User: The target is a transcription factor TFIIB cyclin-related protein from Halosimplex carlsbadense.

Target sequence: MTGALRVSDVLDRLSAYGTPVPEQLRDLSFEVYREVDADVAGENRSLPHTHDAVYAAVVYTAARTHSNVPVTIRDIVLATGTRRDRVSLLTDRITDRLDLTLAVDDPDAHVR

Starting nanobody: EVQLVESGGGLVQAGGSLRLSCVASGIDVKARLMAWYRQPPGNERDWVATIFRSFISYADSVKGRFTVSRDNAKNTLYLQMNSLEPEDTATYYCWDNRNQIWGQGTLVTVSS

Folding the sequences together gives this model.
């Protein structure tokens, strides 16, 4: 299954669990994935493309960067079954690599 | 250090066209996630369009009528607005995700 299909699966699961997925979020998620995939190939340092947490982190990064609909880390974990701390770590790496800022607040980002 | 300056707003009749400019300094528009927003009189800012590297996305209300582009040599982002409607009346803002900086805005008034 290609990485684009896996990103699509994350978005579909969010929608199925009641989290709205506006067109903006879907489109940006695919572009973030494309940039992560290209960066990995070019730099030869990275996160494995095949880990489910990578796809979860891509969608979460897109939502936190530029989305009109709040998507929390809890929503992502519930939709994907991935570990919260791994999604957070990968999100930090993606934003650093792509020069993005998490402009959209997530009150659930502070666990405990 | 980062500054965004919008221009090109004005009064235009319905059905007309207008091109807005956002001149950036302190950043390279080529690499940044940037967006156009608009604030209709007495309302909240609404998302209009986003550009991030090769990615461009539009709000449903402007698809097919508005086009985002950029001139990397002039470090300028453009919003070409065609088939303008009175509902497009707003102050239009350029936004940079990385620094979360807004321009001063440029007023577009569409008369019926």

Model: All structures and binding effects here are model predictions, so experiments might show something different.

User: The first variant makes binder mutations A31S, S54A and R98K. A31 has no steady contact, S54 hydrogen-bonds to target E31 and R34, and R98 meets target D99 and T101. Is the predicted effect on affinity positive, negative, or null?

Model: Positive, and this becomes the running best. K98 keeps the salt bridge to D99 and the backbone hydrogen bond to T101. S31 and A54 make no steady contact, and binder R32 loses its salt bridge to D99, so the contacts don't explain the gain.

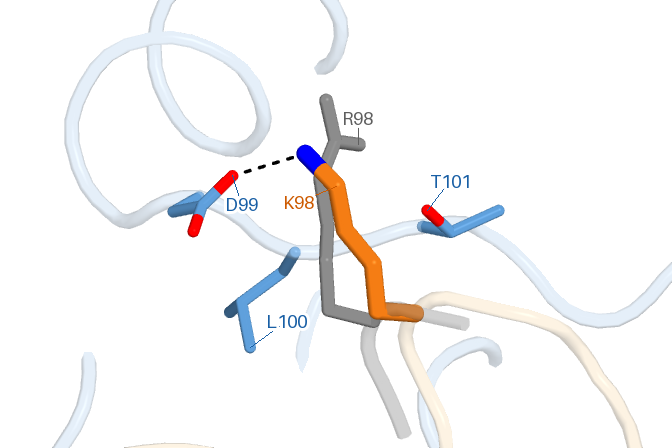
R98K beside target D99, L100 and T101, with the old side chain gray, the new one orange and target residues blue. These views use one predicted model apiece and draw its polar contacts as dashes; the description keeps to bonds found in a majority of the models.

User: How does predicted binding shift, if at all, with S57K, A59N and N97L? In CDR2, S57 hydrogen-bonds to target D27 and A59 grazes E23. In CDR3, N97 hydrogen-bonds to the target backbone at T65 and T101.

Model: It shifts sharply downward, with no reliable bound structure. Leucine's side chain cannot form those hydrogen bonds, which may contribute, but no mutation is isolated here.

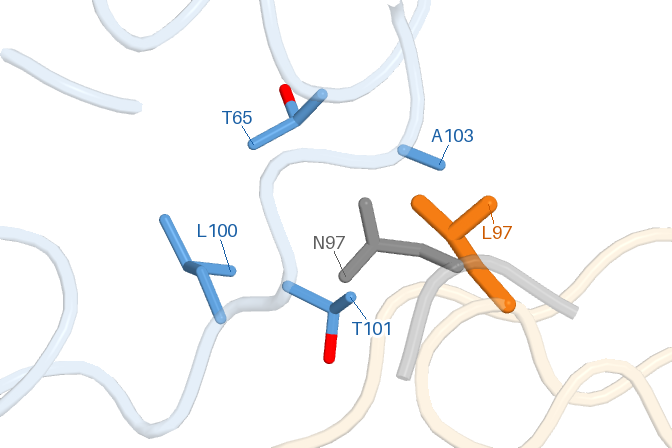
N97L near target T65, L100, T101 and A103.

User: Do F55Y, A59M and N97H make the modelled binder stickier? Besides changing A59 and N97 again, they replace a CDR2 ring lying against target D27, L28 and E31.

Model: No, it is predicted to be far less sticky. Its placement is uncertain, so contacts cannot tell us which mutation is responsible.

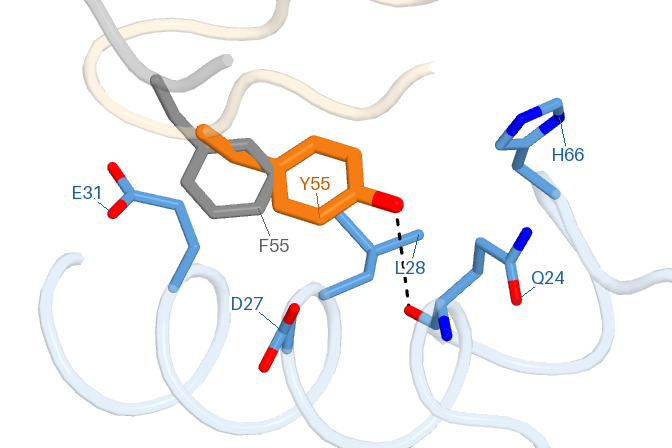
F55Y near target D27, L28 and E31.

User: Q100 in CDR3 rests against target T101 and A103. Tell me whether Q100Y gains or loses predicted affinity.

Model: It loses a great deal. Y100 touches A103 but no longer T101, suggesting that the bulky ring fits poorly along this target loop.

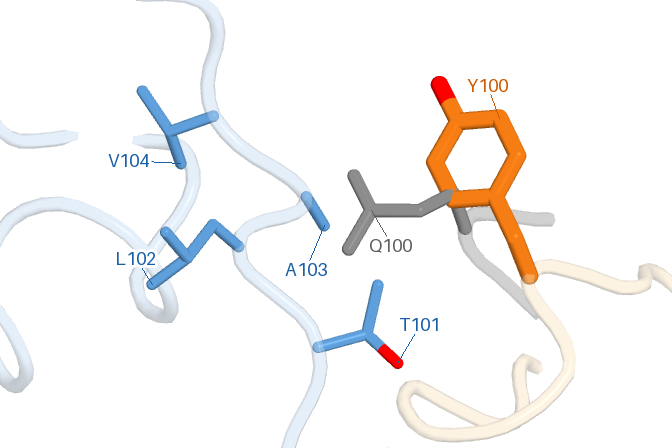
Q100Y beside target T101, L102, A103 and V104.

User: Y58 in CDR2 has no steady target contact. With Y58F, would you expect a stronger or weaker binder?

Model: Neither; it is predicted to be comparable and is not kept. Binder R53 and W95 gain contacts with target L98 and S67, respectively, but F58 has no steady partner, so the hydroxyl seems dispensable.

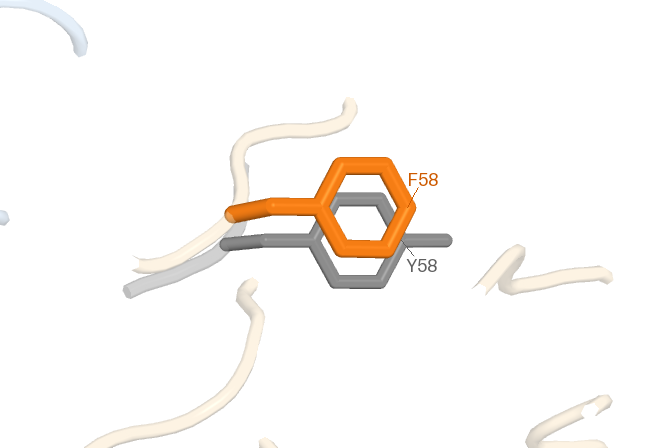
Y58F, with no target residue close enough to draw.

User: L33 in CDR1 touches target L28 and L100, F55 covers the target helix around L28, and S57 bonds to its D27. Is the computed effect of L33G, F55L and S57G positive, negative, or null?

Model: Strongly negative, and no convincing complex emerges. All three side chains shrink, plausibly removing too much of the surface that meets the target.

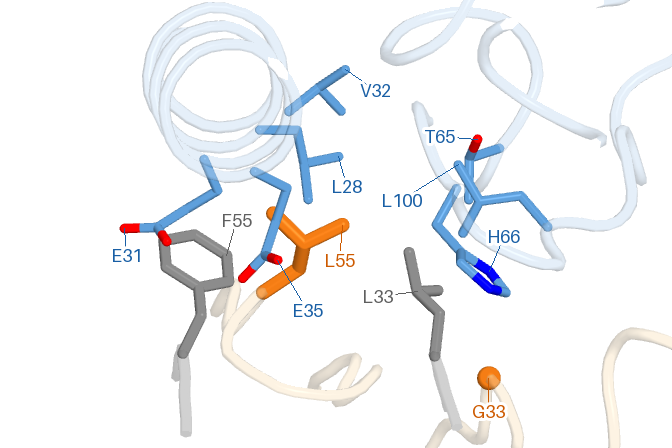
F55L and L33G near target L28, E31, H66 and L100.

User: How does predicted binding shift with L33H, F52Y and R53F? Like L33, F52 in CDR2 touches target L100. R53 forms a salt bridge with target E35 and hydrogen-bonds to the L98 backbone.

Model: It shifts far downward, leaving the binding geometry unresolved. Polar groups at 33 and 52 may suit the target's leucines poorly, though R53F's share is unknown.

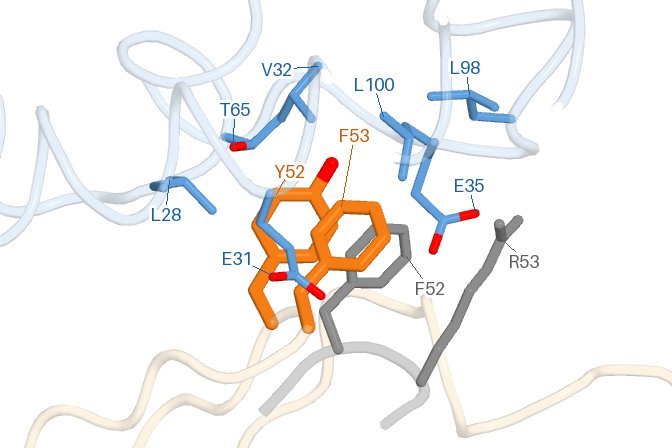
F52Y and R53F near target E31, E35, L98 and L100.

User: Does L33F alone, replacing the leucine against target L28 and L100, make the modelled binder stickier?

Model: No, about equally sticky in the prediction, so L33 stays. F33 retains both contacts and adds target T65 and H66, while hydrogen bonds elsewhere rearrange. A larger hydrophobic side chain apparently fits, without net benefit.

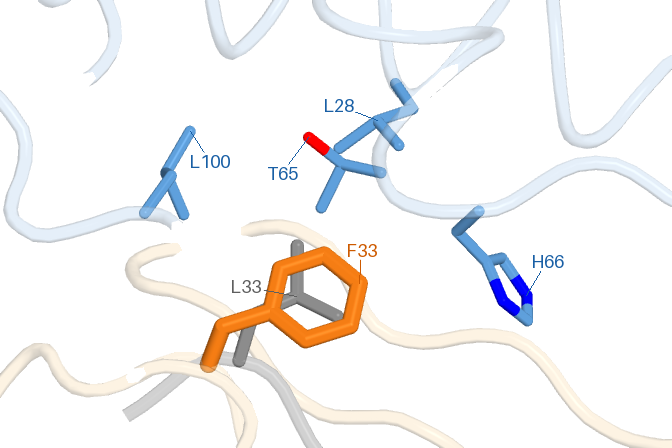
L33F among target L28, T65, H66 and L100.

User: Tell me whether L33E, F55V and S57T together gain or lose predicted affinity. The old residues meet target L28 and L100, the D27 to E31 stretch, and D27, respectively.

Model: They lose heavily, and the binder cannot be placed reliably. Burying glutamate against leucines is probably costly, and valine covers less helix than a ring, but these effects are not separated.

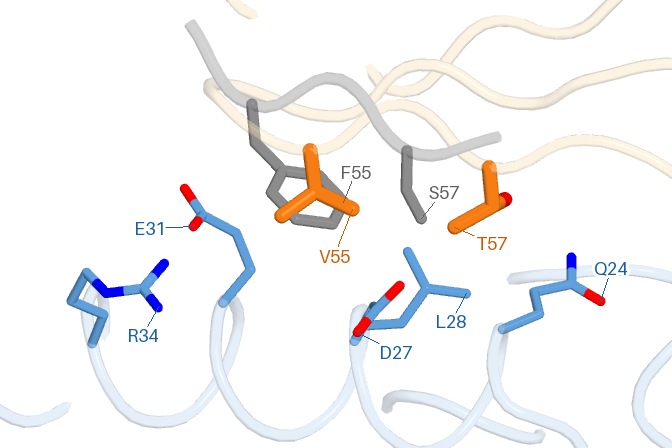
F55V and S57T near target Q24, D27, L28 and E31.

User: R53G removes the side chain that pairs with target E35 and bonds to the L98 backbone. Would you expect a stronger or weaker binder?

Model: Neither; predicted binding is comparable, and the running best stands. G53 only brushes target E31 and E35. The salt bridge seems to add little, perhaps because pairing charges means stripping water from them.

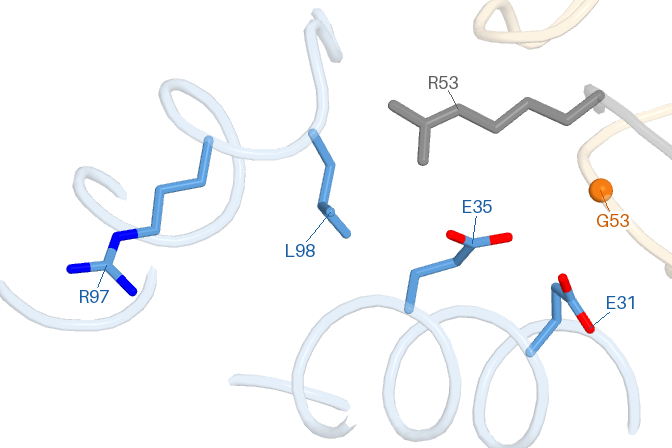
R53G near target E31, E35, R97 and L98.

User: Is the predicted effect of F55Y, S57A and Y58N positive, negative, or null? F55 lies on target D27, L28 and E31, S57 bonds to D27, and Y58 has no steady partner.

Model: Positive, making this the running best. Y55 keeps the same contacts, A57 just reaches target Q24, and N58 remains unengaged. Binder F52 gains contact with target L98 and A54 a backbone hydrogen bond to E31, while some polar contacts disappear, including binder K98's salt bridge. Tyrosine may suit a helix face mixing leucine with acidic residues, but credit belongs to the set.

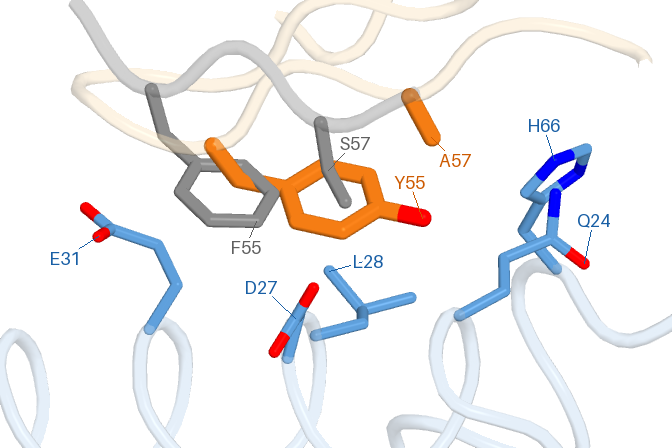
F55Y and S57A beside target Q24, D27, L28 and E31.

User: Q100 now rests against target T101 only. How does predicted binding shift, if at all, with Q100I?

Model: It doesn't shift appreciably, so Q100 stays. I100 touches target T101 and A103. Unlike tyrosine, it preserves the T101 contact, which may be why it is tolerated.

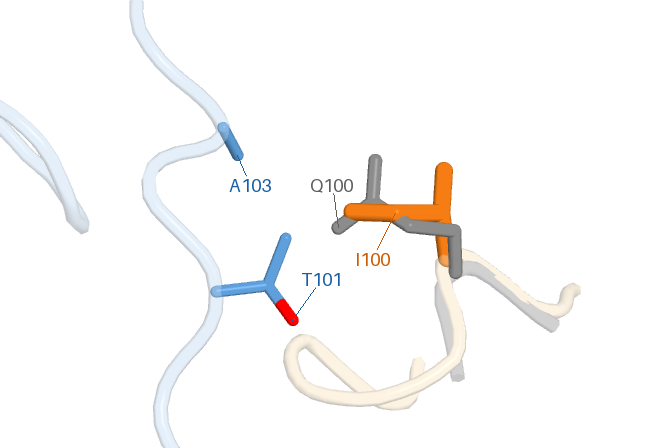
Q100I beside target T101 and A103.

User: R53 now lies against target E31 and E35, with a salt bridge to the latter. Does R53Y make the modelled binder stickier?

Model: Yes, it is predicted to be stickier and becomes the running best. Y53 contacts both glutamates without a salt bridge, although binder W47, F52 and A54 give up some contact. Since even glycine matches arginine, the gain plausibly comes from a ring fitting this helix surface, with charge mattering little.

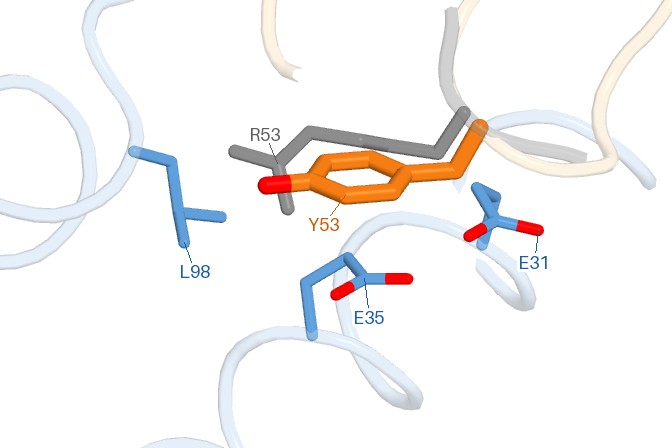
R53Y beside target E31, E35 and L98.

User: Tell me whether K30R, S31K and N58Y gain or lose predicted affinity. S31 in CDR1 skims target L98, while K30 and N58 have no steady contact.

Model: Neither; computed affinity is about unchanged, and they are not kept. K31 still only skims L98, and R30 and Y58 find no partner, suggesting that these positions are peripheral.

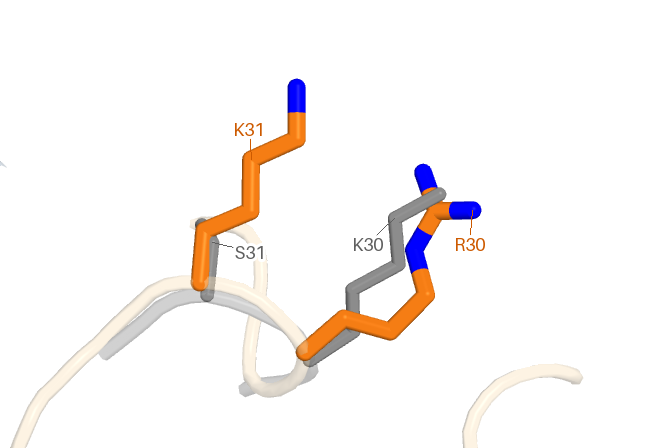
S31K and K30R, with no target residue close enough to draw.

User: With S31R, R32A and L33V in CDR1, would you expect a stronger or weaker binder? S31 and R32 lightly touch target L98 and D99, respectively, and L33 sits against target L100.

Model: Much weaker, by prediction. R31 gains a salt bridge to target D99 and a hydrogen bond to the R97 backbone, A32 has no steady contact, and V33 meets target T65 instead of L100. Losing that leucine contact may outweigh the gains here and elsewhere, though R32A could also matter.

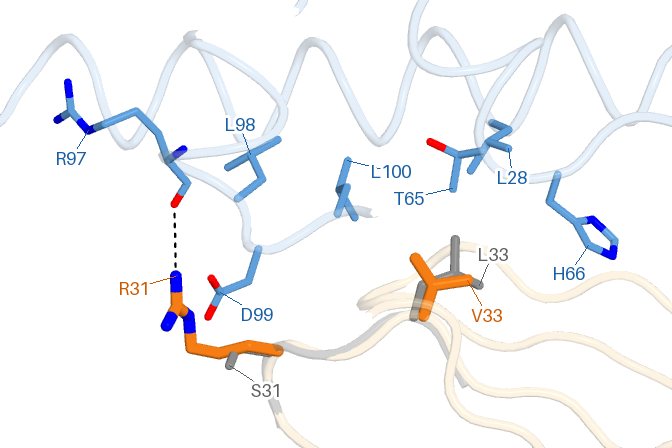
L33V and S31R near target T65, R97, D99 and L100.

User: Is the computed effect of Y53R, A54T and Y55F positive, negative, or null? The tyrosines together cover target D27, L28, E31 and E35, while A54 grazes E31 and R34.

Model: Negative. R53 regains the E35 salt bridge, T54 hydrogen-bonds to E31 and R34, and F55 additionally reaches target H66. Undoing R53Y probably explains part of the loss, and the added polar contacts do not make up for it.

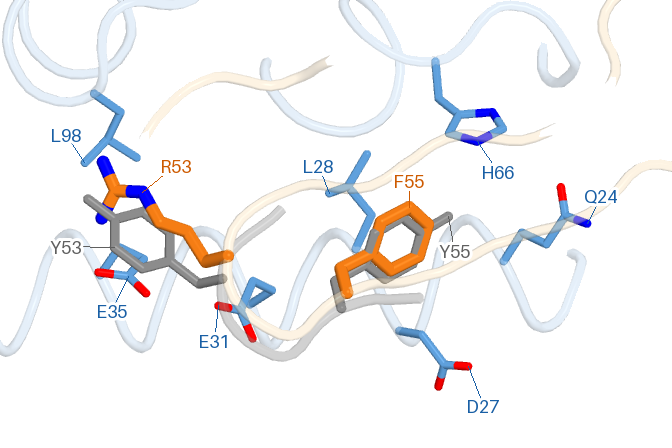
Y55F and Y53R near target D27, L28, E31, E35 and H66.

User: How does predicted binding shift with A54W, N97Y and K98H? A54 scarcely meets the target helix, N97 and K98 both hydrogen-bond to target T101, and K98 also leans on D99.

Model: It shifts steeply downward, with no dependable bound arrangement. Large rings replacing small residues at 54 and 97 may crowd the interface, though no single cause is established.

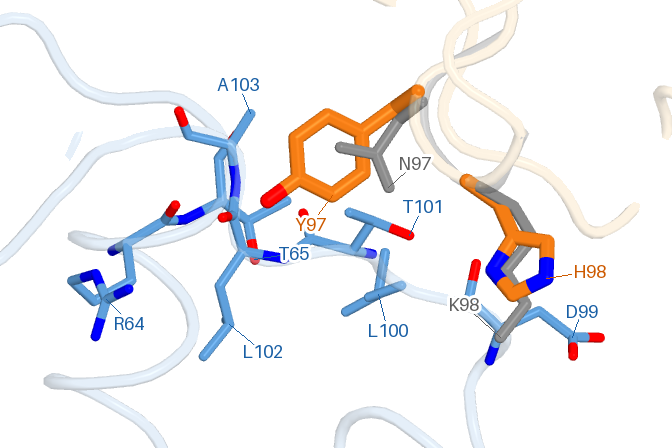
N97Y and K98H laid onto the earlier design's pose, near target T65, D99 and T101.

User: Do T50I, F52L and N97Q make the modelled binder stickier? T50 in CDR2 hydrogen-bonds to target H66, F52 touches target E31 and L100, and N97 bonds to the T101 backbone.

Model: No, it is predicted to be far less sticky, with no settled position on the target. Isoleucine lacks threonine's hydroxyl, leucine lacks the ring, and glutamine may be too long for the backbone bond. Any of these could contribute.

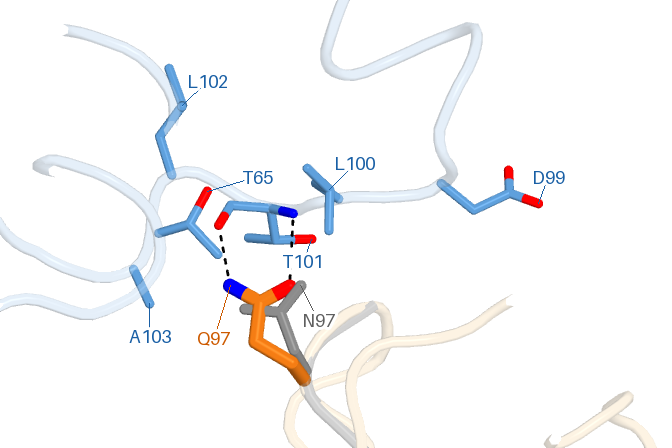
N97Q near target T65, L100, T101 and A103.

User: Tell me whether N97F alone gains or loses predicted affinity. It replaces the asparagine that rests on target T101 and bonds to its backbone.

Model: It loses greatly, and no trustworthy complex is predicted. This isolates position 97: phenylalanine adds bulk and cannot make the hydrogen bond. A need for a small, precisely placed amide would fit the large losses in every variant that changes N97.

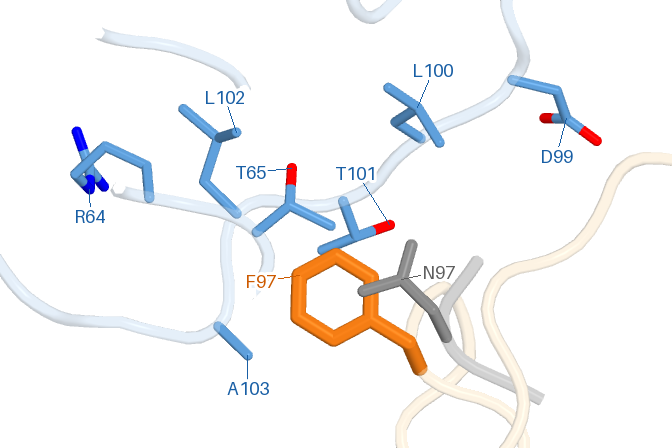
N97F near target R64, T65, T101 and A103.

User: Which design is best overall?

Model: The one carrying A31S, R53Y, S54A, F55Y, S57A, Y58N and R98K. It is predicted to bind far better than the start, with a confidently modelled interface.

Final sequence: EVQLVESGGGLVQAGGSLRLSCVASGIDVKSRLMAWYRQPPGNERDWVATIFYAYIANADSVKGRFTVSRDNAKNTLYLQMNSLEPEDTATYYCWDNKNQIWGQGTLVTVSS

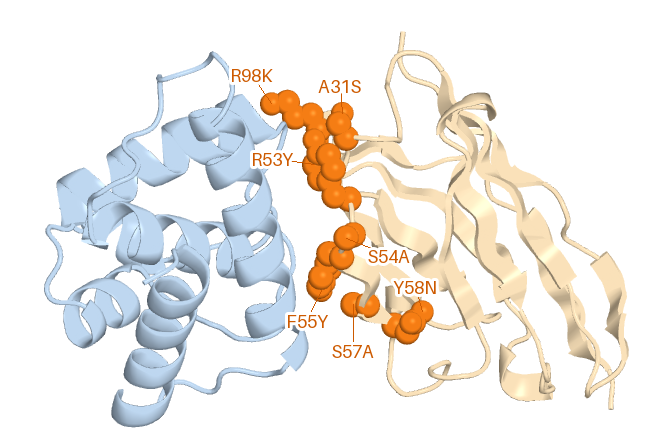
The final complex, with the target pale blue, the binder pale orange and side chains that differ from the start as orange spheres.

User: What does this target want from a binder?

Model: The predictions favor aromatic CDR2 residues along the target helix from D27 to E35: F52, Y53 and Y55, with only Y53's benefit shown alone. They also favor leucine or phenylalanine at binder position 33, against target L100. Binder W47 and T50 hydrogen-bond to target H66, though neither is varied alone.

Along the target's D99 to T101 loop, they favor keeping binder N97, with K98 beside it and glutamine or isoleucine at 100. Binder positions 30 and 58 appear tolerant.

They disfavor replacing N97, placing tyrosine at 100 and, judging from combined mutations, making 33 small or polar. Extra salt bridges and hydrogen bonds to the target's acidic residues do not reliably improve predicted binding.